# A helical minibinder against a DUF3168 protein

A loop glutamate, contacted by several binder side chains at once, marks the site studied here on a DUF3168 domain-containing protein from Pseudomonadota. Beside it lie strands bearing small side chains and, beyond them, an aspartate-rich loop. All structures and binding effects are computed, and no binder was made or tested.

Target sequence: MIDPVLELQGVITARLKANDDLRALIDRRVYDSVPRDRDGGVTAKFPYVSFGPTTELQDDADCIAATEFTLQIDAWSREPGFPEVRRIAKAVKAALHEQEITLAENALATFEWWRADVIRAPDGITSHAAITFRGVIEQS

Starting binder: HSYFLEFQREAKRLAEGYVERYAEYLVENGRASRARFESFARSAKGLFLRFLIAFRRKKKGLKSDEEKRRLGEDLARAARREFRALFRAFQ

Folding the sequences together gives this model.
Amino acid sequence: MIDPVLELQGVITARLKANDDLRALIDRRVYDSVPRDRDGGVTAKFPYVSFGPTTELQDDADCIAATEFTLQIDAWSREPGFPEVRRIAKAVKAALHEQEITLAENALATFEWWRADVIRAPDGITSHAAITFRGVIEQS
Amino acid sequence: HSYFLEFQREAKRLAEGYVERYAEYLVENGRASRARFESFARSAKGLFLRFLIAFRRKKKGLKSDEEKRRLGEDLARAARREFRALFRAFQ
């Protein structure tokens, strides 16, 4: 059986690439592995979206074998200020939050937007939105 | 339009409402206890999640919006009964 979070990332990627509002902002630039040159420098065109950290925790609900998880999606912009990265974060939320997401192999019980943090990246020129989703998957 | 998401919102509201009602019940009856509250909250969360999974599994065989709407109504009615029964069992 496919790993639940791996299966979910595939569905998320397809939805983000298909969303018209998001495509207008980032085209199809949704990455699991961000393009880089041999020196490690990012070669992806800005703006783009990438997958960030995932956490998994044993669920505390009775009478169900379930895993709670968080999944972070990162948006990156090099336009001045935060407006572009905020627009991308809003479009990512709209594409996924309160949307019926169905997995083929696993049972996704809940999936929802939790928070977004908008910050200046350490390089001083890149704006970053860390968009966190959370949910529950039943273990089969 | 998603009948699953409509059901999810209703089931979540139902679970949260019963958790709040149980907390009020414990205080009103002089039985306030973190352990009693947490035990009910865990059971209510489990029931909520089981209903969501049931909807997703039952939906897989359905083709029409009318069938999905009826499923949502049937499961909402069942959820209201089961949460009430859970509440009574913990009283």
């Amino acid at each position: 059986m496919i790993d639940p979070v791996l299966e979910l990332q595939g569905v998320i990627t397809a939805r983000l690439k298909a969303n018209d509002d998001l495509r207008a902002l980032i085209d199809r630039r949704v990455y699991d592995s961000v393009p880089r040159d041999r020196d490690g420098g990012v070669t992806a065109k800005f703006p783009y979206v990438s997958f960030g950290p995932t956490t998994e925790l044993q669920d505390d609900a009775d009478c169900i074998a379930a895993t709670e998880f968080t999944l972070q999606i990162d948006a990156w912009s090099r336009e001045p200020g935060f407006p572009e990265v905020r627009r991308i974060a809003k479009a990512v939320k709209a594409a996924l939050h309160e949307q019926e997401i169905t997995l083929a192999e696993n049972a996704l019980a809940t999936f929802e937007w939790w928070r977004a943090d908008v910050i200046r990246a350490p390089d001083g020129i890149t704006s970053h939105a860390a968009i966190t989703f959370r949910g529950v998957i039943e273990q089969s | 339009h998603s009948y699953f998401l409509e059901f999810q919102r209703e089931a979540k509201r139902l679970a949260e409402g019963y958790v709040e009602r149980y907390a009020e019940y414990l205080v009103e009856n002089g039985r306030a206890s973190r352990a009693r509250f947490e035990s009910f909250a865990r059971s209510a969360k489990g029931l909520f999640l089981r209903f969501l999974i049931a909807f997703r599994r039952k939906k897989k065989g359905l083709k029409s919006d009318e069938e999905k709407r009826r499923l949502g109504e049937d499961l909402a009615r069942a959820a209201r009964r089961e949460f009430r029964a859970l509440f009574r069992a913990f009283q």

The 91-residue binder sets its N-terminus against target E100 and lays helix 2 across the strands. Each variant is built on the running best, initially the starting design, and compared with it.

## The acidic rim and adjoining strands

R9A/R57L changes binder R9, which has no stable target contact, and R57, which forms a salt bridge from helix 2 to target E138. The pair is predicted to diminish binding. No reliable bound structure emerges, but the lost charge pair is a plausible cause.

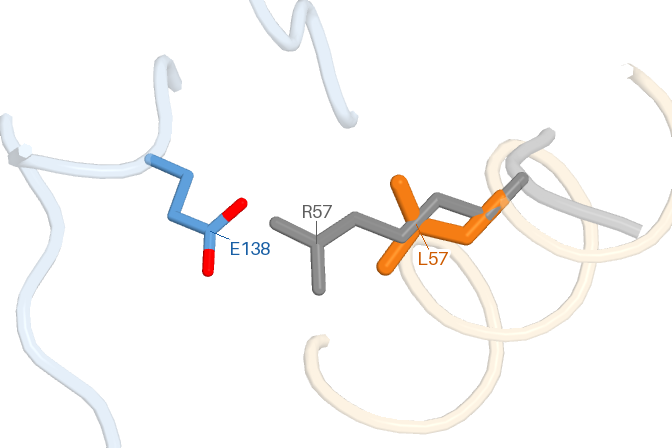
R57L beside target E138, with the old side chain gray, the new one orange and the target blue. Here and below, any dashes link polar atoms that lie close in one sampled model; a bond that most other predictions lack is treated as absent in the text.

K45F/K59P replaces two helix 2 lysines: K45 pairs with target D59, D60 and E68 and rests against A61, while K59 pairs with target E100. Predicted binding diminishes, and the binder's placement is uncertain. Both charges are gone, and proline may also distort the helix.

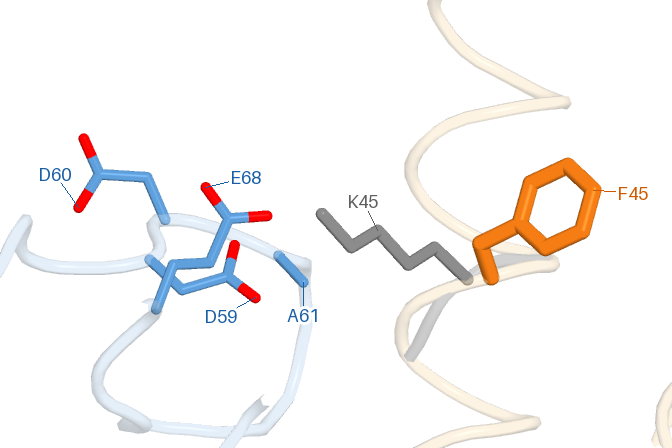
K45F with target D59, D60, A61 and E68.

L5K/K59H alters that same E100 partner together with helix 1 residue L5, which lies against target E98, Q99 and E100. This is predicted to diminish binding. The new contacts are unresolved; lysine may fit less well than leucine, and mostly neutral histidine makes a poor salt bridge.

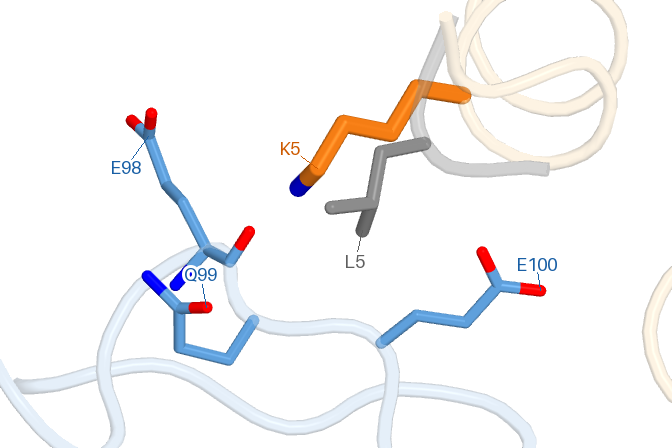
L5K with target E98, Q99 and E100.

L5N/I53F changes L5 again, along with helix 2 residue I53, which touches target A109 and E138. Binding is expected to diminish. Without a dependable structure, lost nonpolar contact at position 5 cannot be separated from added bulk at 53.

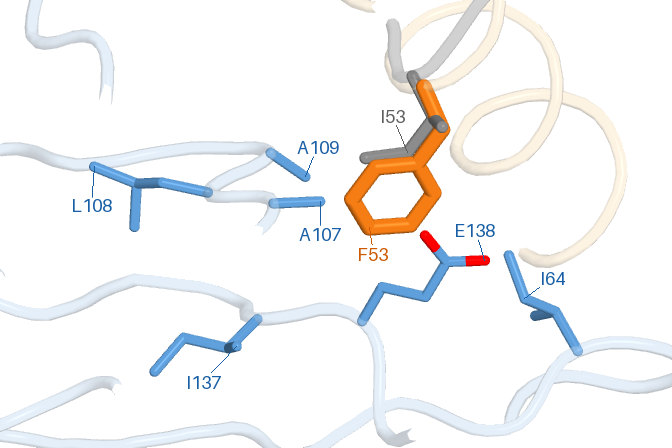
I53F among target residues including A107, A109 and E138.

K45Q/F48I mutates the binder lysine facing the aspartate-rich loop and the nearby ring that covers target T110. The computed effect is diminished binding, with no clear pose. Glutamine lacks the charge for salt bridges, and isoleucine may cover the threonine less well.

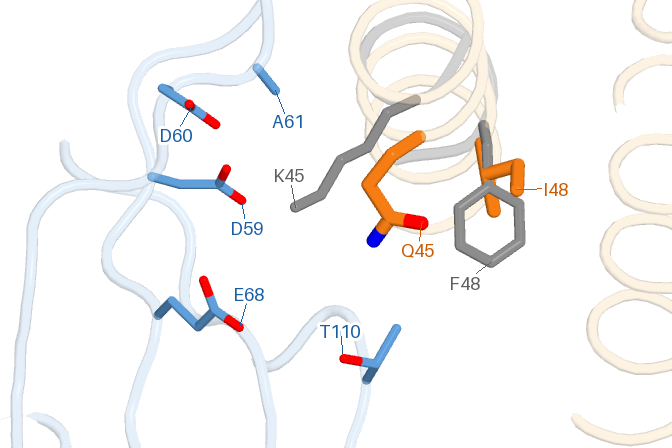
K45Q/F48I with target D59, D60, A61, E68 and T110.

## The N-terminal contact with target E100

In S2Y/F4H, both original residues meet target E100, S2 by a hydrogen bond and F4 by packing. The variant is predicted to diminish binding. Its geometry is uncertain, though tyrosine is probably too long to reproduce the serine's bond.

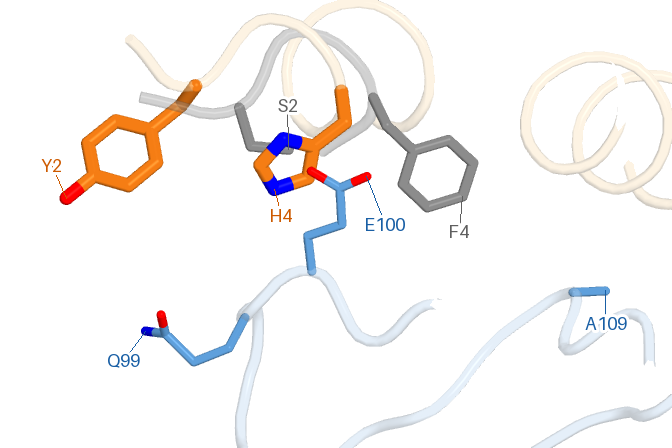
S2Y/F4H with target Q99, E100 and A109.

F4N/L5F changes both helix 1 side chains that lie on target residues 98 to 100. Modelled binding diminishes. The complex is poorly defined, but a ring at position 5 apparently cannot stand in for the original nonpolar pair.

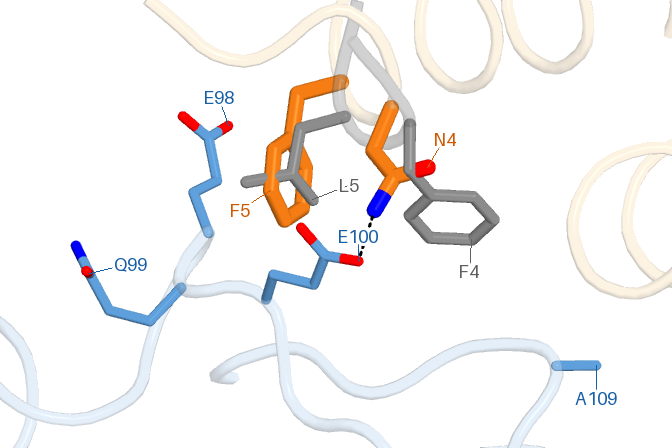
F4N/L5F with target E98, Q99, E100 and A109.

## The strand face and its flanking loops

I53L/K60L replaces the binder isoleucine over target A109 and E138 and a helix 2 lysine that only grazes target A104. Predicted binding is essentially unchanged, and the starting design remains the running best. Although no trustworthy pose results, leucine may be tolerated at 53 because it matches isoleucine in size.

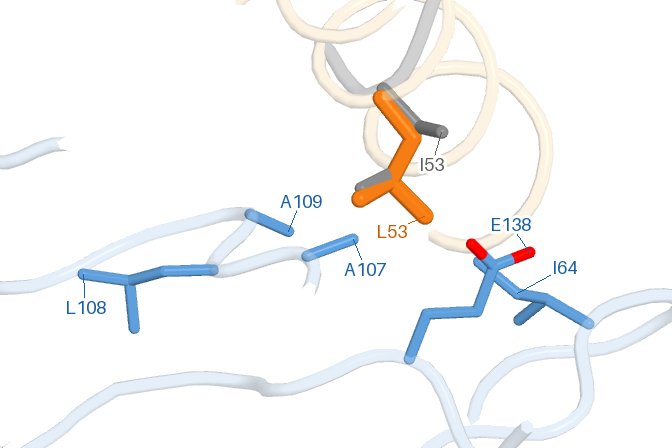
I53L with target I64, A107, L108, A109 and E138.

K45N/I53Y revisits the binder's contacts with the aspartate-rich loop and with target A109 and E138. Together the mutations are predicted to diminish binding. New contacts cannot be assigned; lost charge, a bulky ring or both could be responsible.

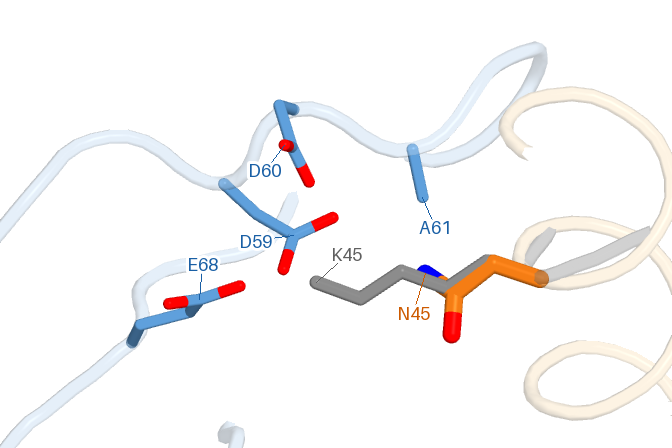
K45N laid onto the earlier design's pose, with target D59, D60, A61 and E68.

L49Y/K58A changes L49, which sits midway along helix 2 against target I64 and V136, and K58, which has no lasting partner. It is predicted to boost binding greatly and becomes the running best. Y49 hydrogen-bonds to target D59 and spreads over A61, I64, A66, A109, T110 and V136, suggesting that it fills space leucine leaves open. Binder A58 makes no stable contact, R56 gains a bond to the target A109 backbone, and S43 loses its bond to target D62.

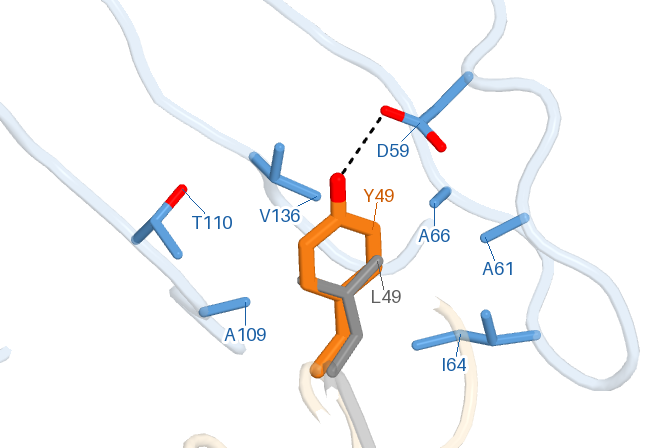
L49Y with target D59, A61, I64, A66, A109, T110 and V136.

Y49L/K68R returns that broadly contacting tyrosine to leucine and alters a helix 3 lysine outside the interface. Predicted binding diminishes sharply. L49 again reaches only target I64 and V136, and binder L52 and I53 lose some packing, although the S43 bond returns. Since A58 is retained, tyrosine is the likely source of the earlier gain.

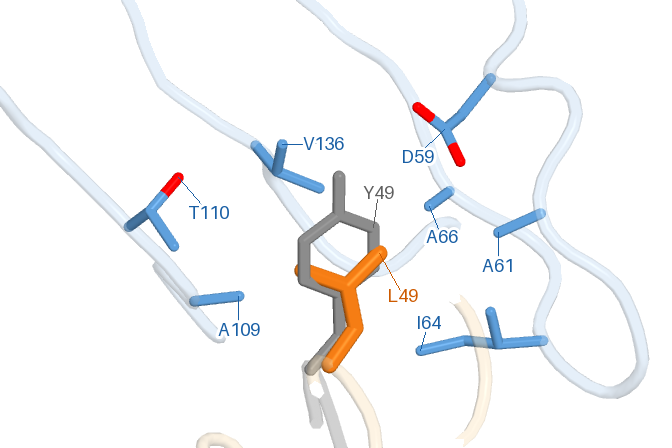
Y49L among target residues including D59, I64, T110 and V136.

S2D/K60M replaces two hydrogen-bond donors: S2, bonded to target E100, and K60, now bonded to the target A104 backbone. The pair is predicted to diminish binding. D2 puts a negative charge near target E100, M60 merely leans on target T102, and binder R50 loses contact with target I64. Repulsion and lost hydrogen bonds could both contribute.

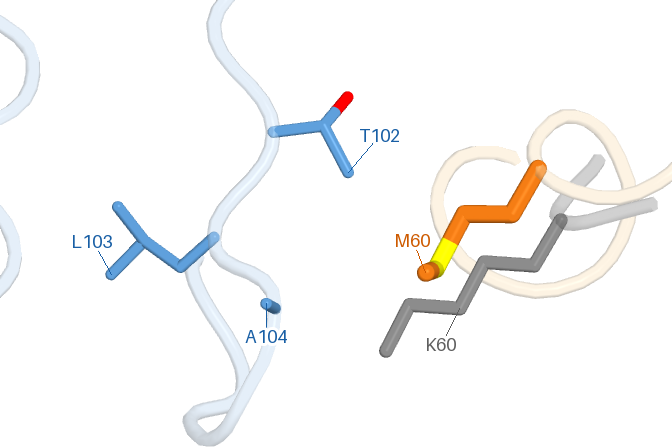
K60M with target T102, L103 and A104.

S43K/Y49V changes a helix 2 serine in marginal contact with target D62 and the tyrosine spanning the strands. Computed binding diminishes greatly. Salt bridges form from K43 to target D62 and from R56 to target E100, but V49 touches only target V136. Binder R42 also loses its backbone bond and packing with target D62, and L5 leaves target E98. Extra charge pairs seem unable to replace the ring's coverage.

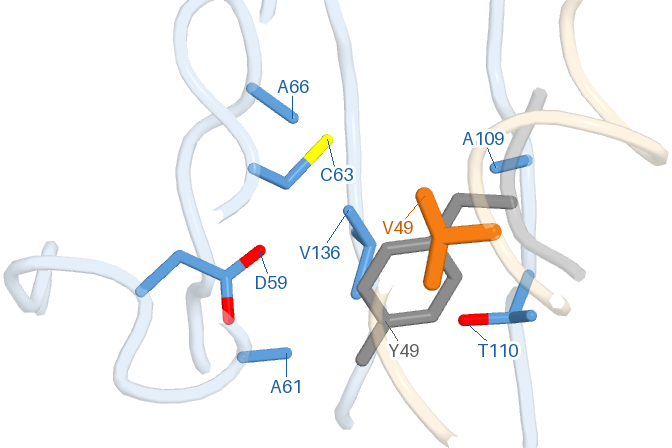
Y49V among target residues including D59, A109, T110 and V136.

K45L/R57M substitutes nonpolar side chains for K45, paired with target D59 and D60, and R57, paired with target E138. It is predicted to diminish binding severely. No convincing pose remains, consistent with a need for positive charge opposite at least one of these acidic patches.

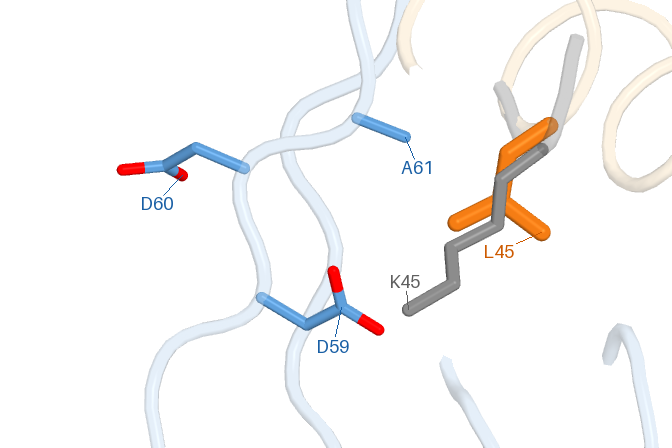
K45L with target D59, D60 and A61.

## The exposed backbone around target L108

E6D/R56Q changes helix 1 residue E6, which has no persistent target contact, and helix 2 residue R56, which lies on target L108 and bonds to the backbone of I101, L108 and A109. A large boost in binding is predicted, and this variant becomes the running best. Q56 keeps the I101 and L108 bonds, while D6 remains without a stable partner. Binder Q8 and R57 gain bonds to the backbone of target A109 and Q139, respectively, and L5 settles against target E100; K45 and Y49 release target D59. The shorter glutamine may let the helices seat better, although its effect is not isolated from E6D.

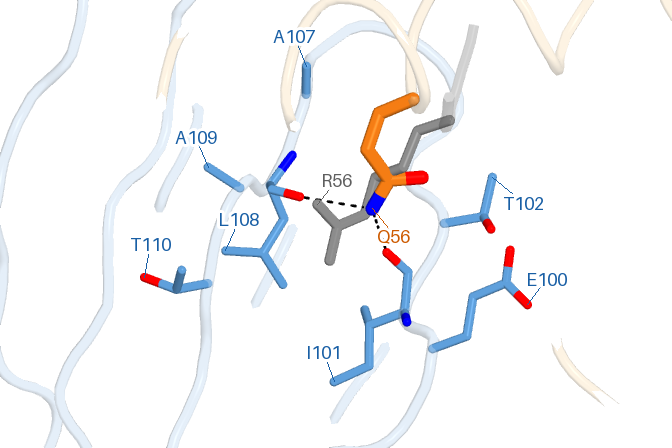
R56Q among target residues including I101, L108 and A109.

I53F/K60R enlarges I53, which contacts target A107, A109 and E138, and K60, now bonded to the backbone of target L103, A104 and N106. Predicted binding diminishes, so neither mutation is kept. F53 additionally reaches target I64, A66 and I137, while binder K45 gains a salt bridge to target E68 and R50 a bond to the target C63 backbone. However, R60 misses target A104, Y49 leaves target T110 and R57 loses target Q139. The larger side chains may displace contacts more useful than those they add.

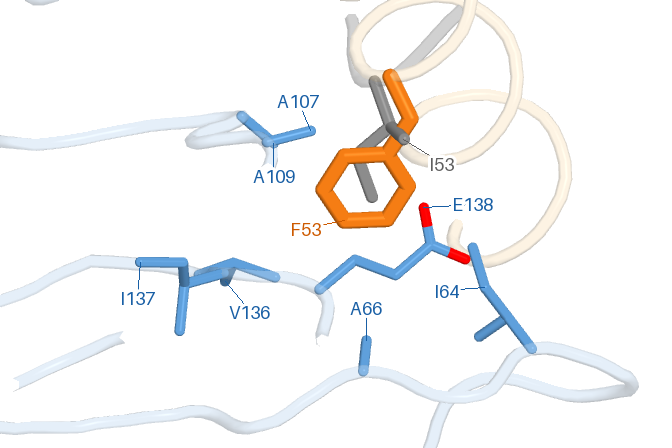
I53F among target residues including I64, A66, A109 and E138.

## The interface as a whole

The best design overall carries E6D/L49Y/R56Q/K58A and is predicted to bind far better than the start.

Final binder: HSYFLDFQREAKRLAEGYVERYAEYLVENGRASRARFESFARSAKGLFYRFLIAFQRAKKGLKSDEEKRRLGEDLARAARREFRALFRAFQ

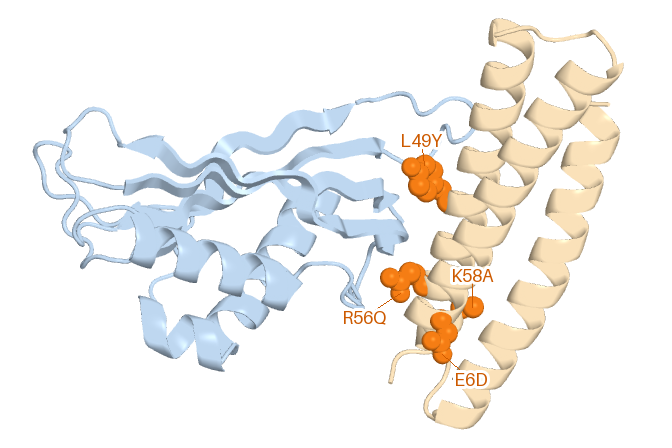
The final complex, with the target pale blue, the binder pale orange and side chains that differ from the start as orange spheres.

The predictions favor a helix 2 that covers the target's strands with tyrosine at 49, supported by F48, L52 and a medium-sized aliphatic residue at 53. They also favor hydrogen-bond donors facing the target's exposed backbone, here binder Q8, Q56 and K60. Around target E100, the preferred binder keeps a small hydroxyl group at 2, nonpolar side chains at 4 and 5, and lysine at 59, while R57 pairs with target E138. Binder K45 is a cautious choice to retain: every variant replacing it fares worse, although it has no stable contact in the final model.

The predictions disfavor leucine or valine at 49, aromatic rings at 53, negative charge beside target E100 and removal of positive charges facing the acidic rim. Because every variant carries two mutations, these single-position preferences remain inferences, best supported at position 49.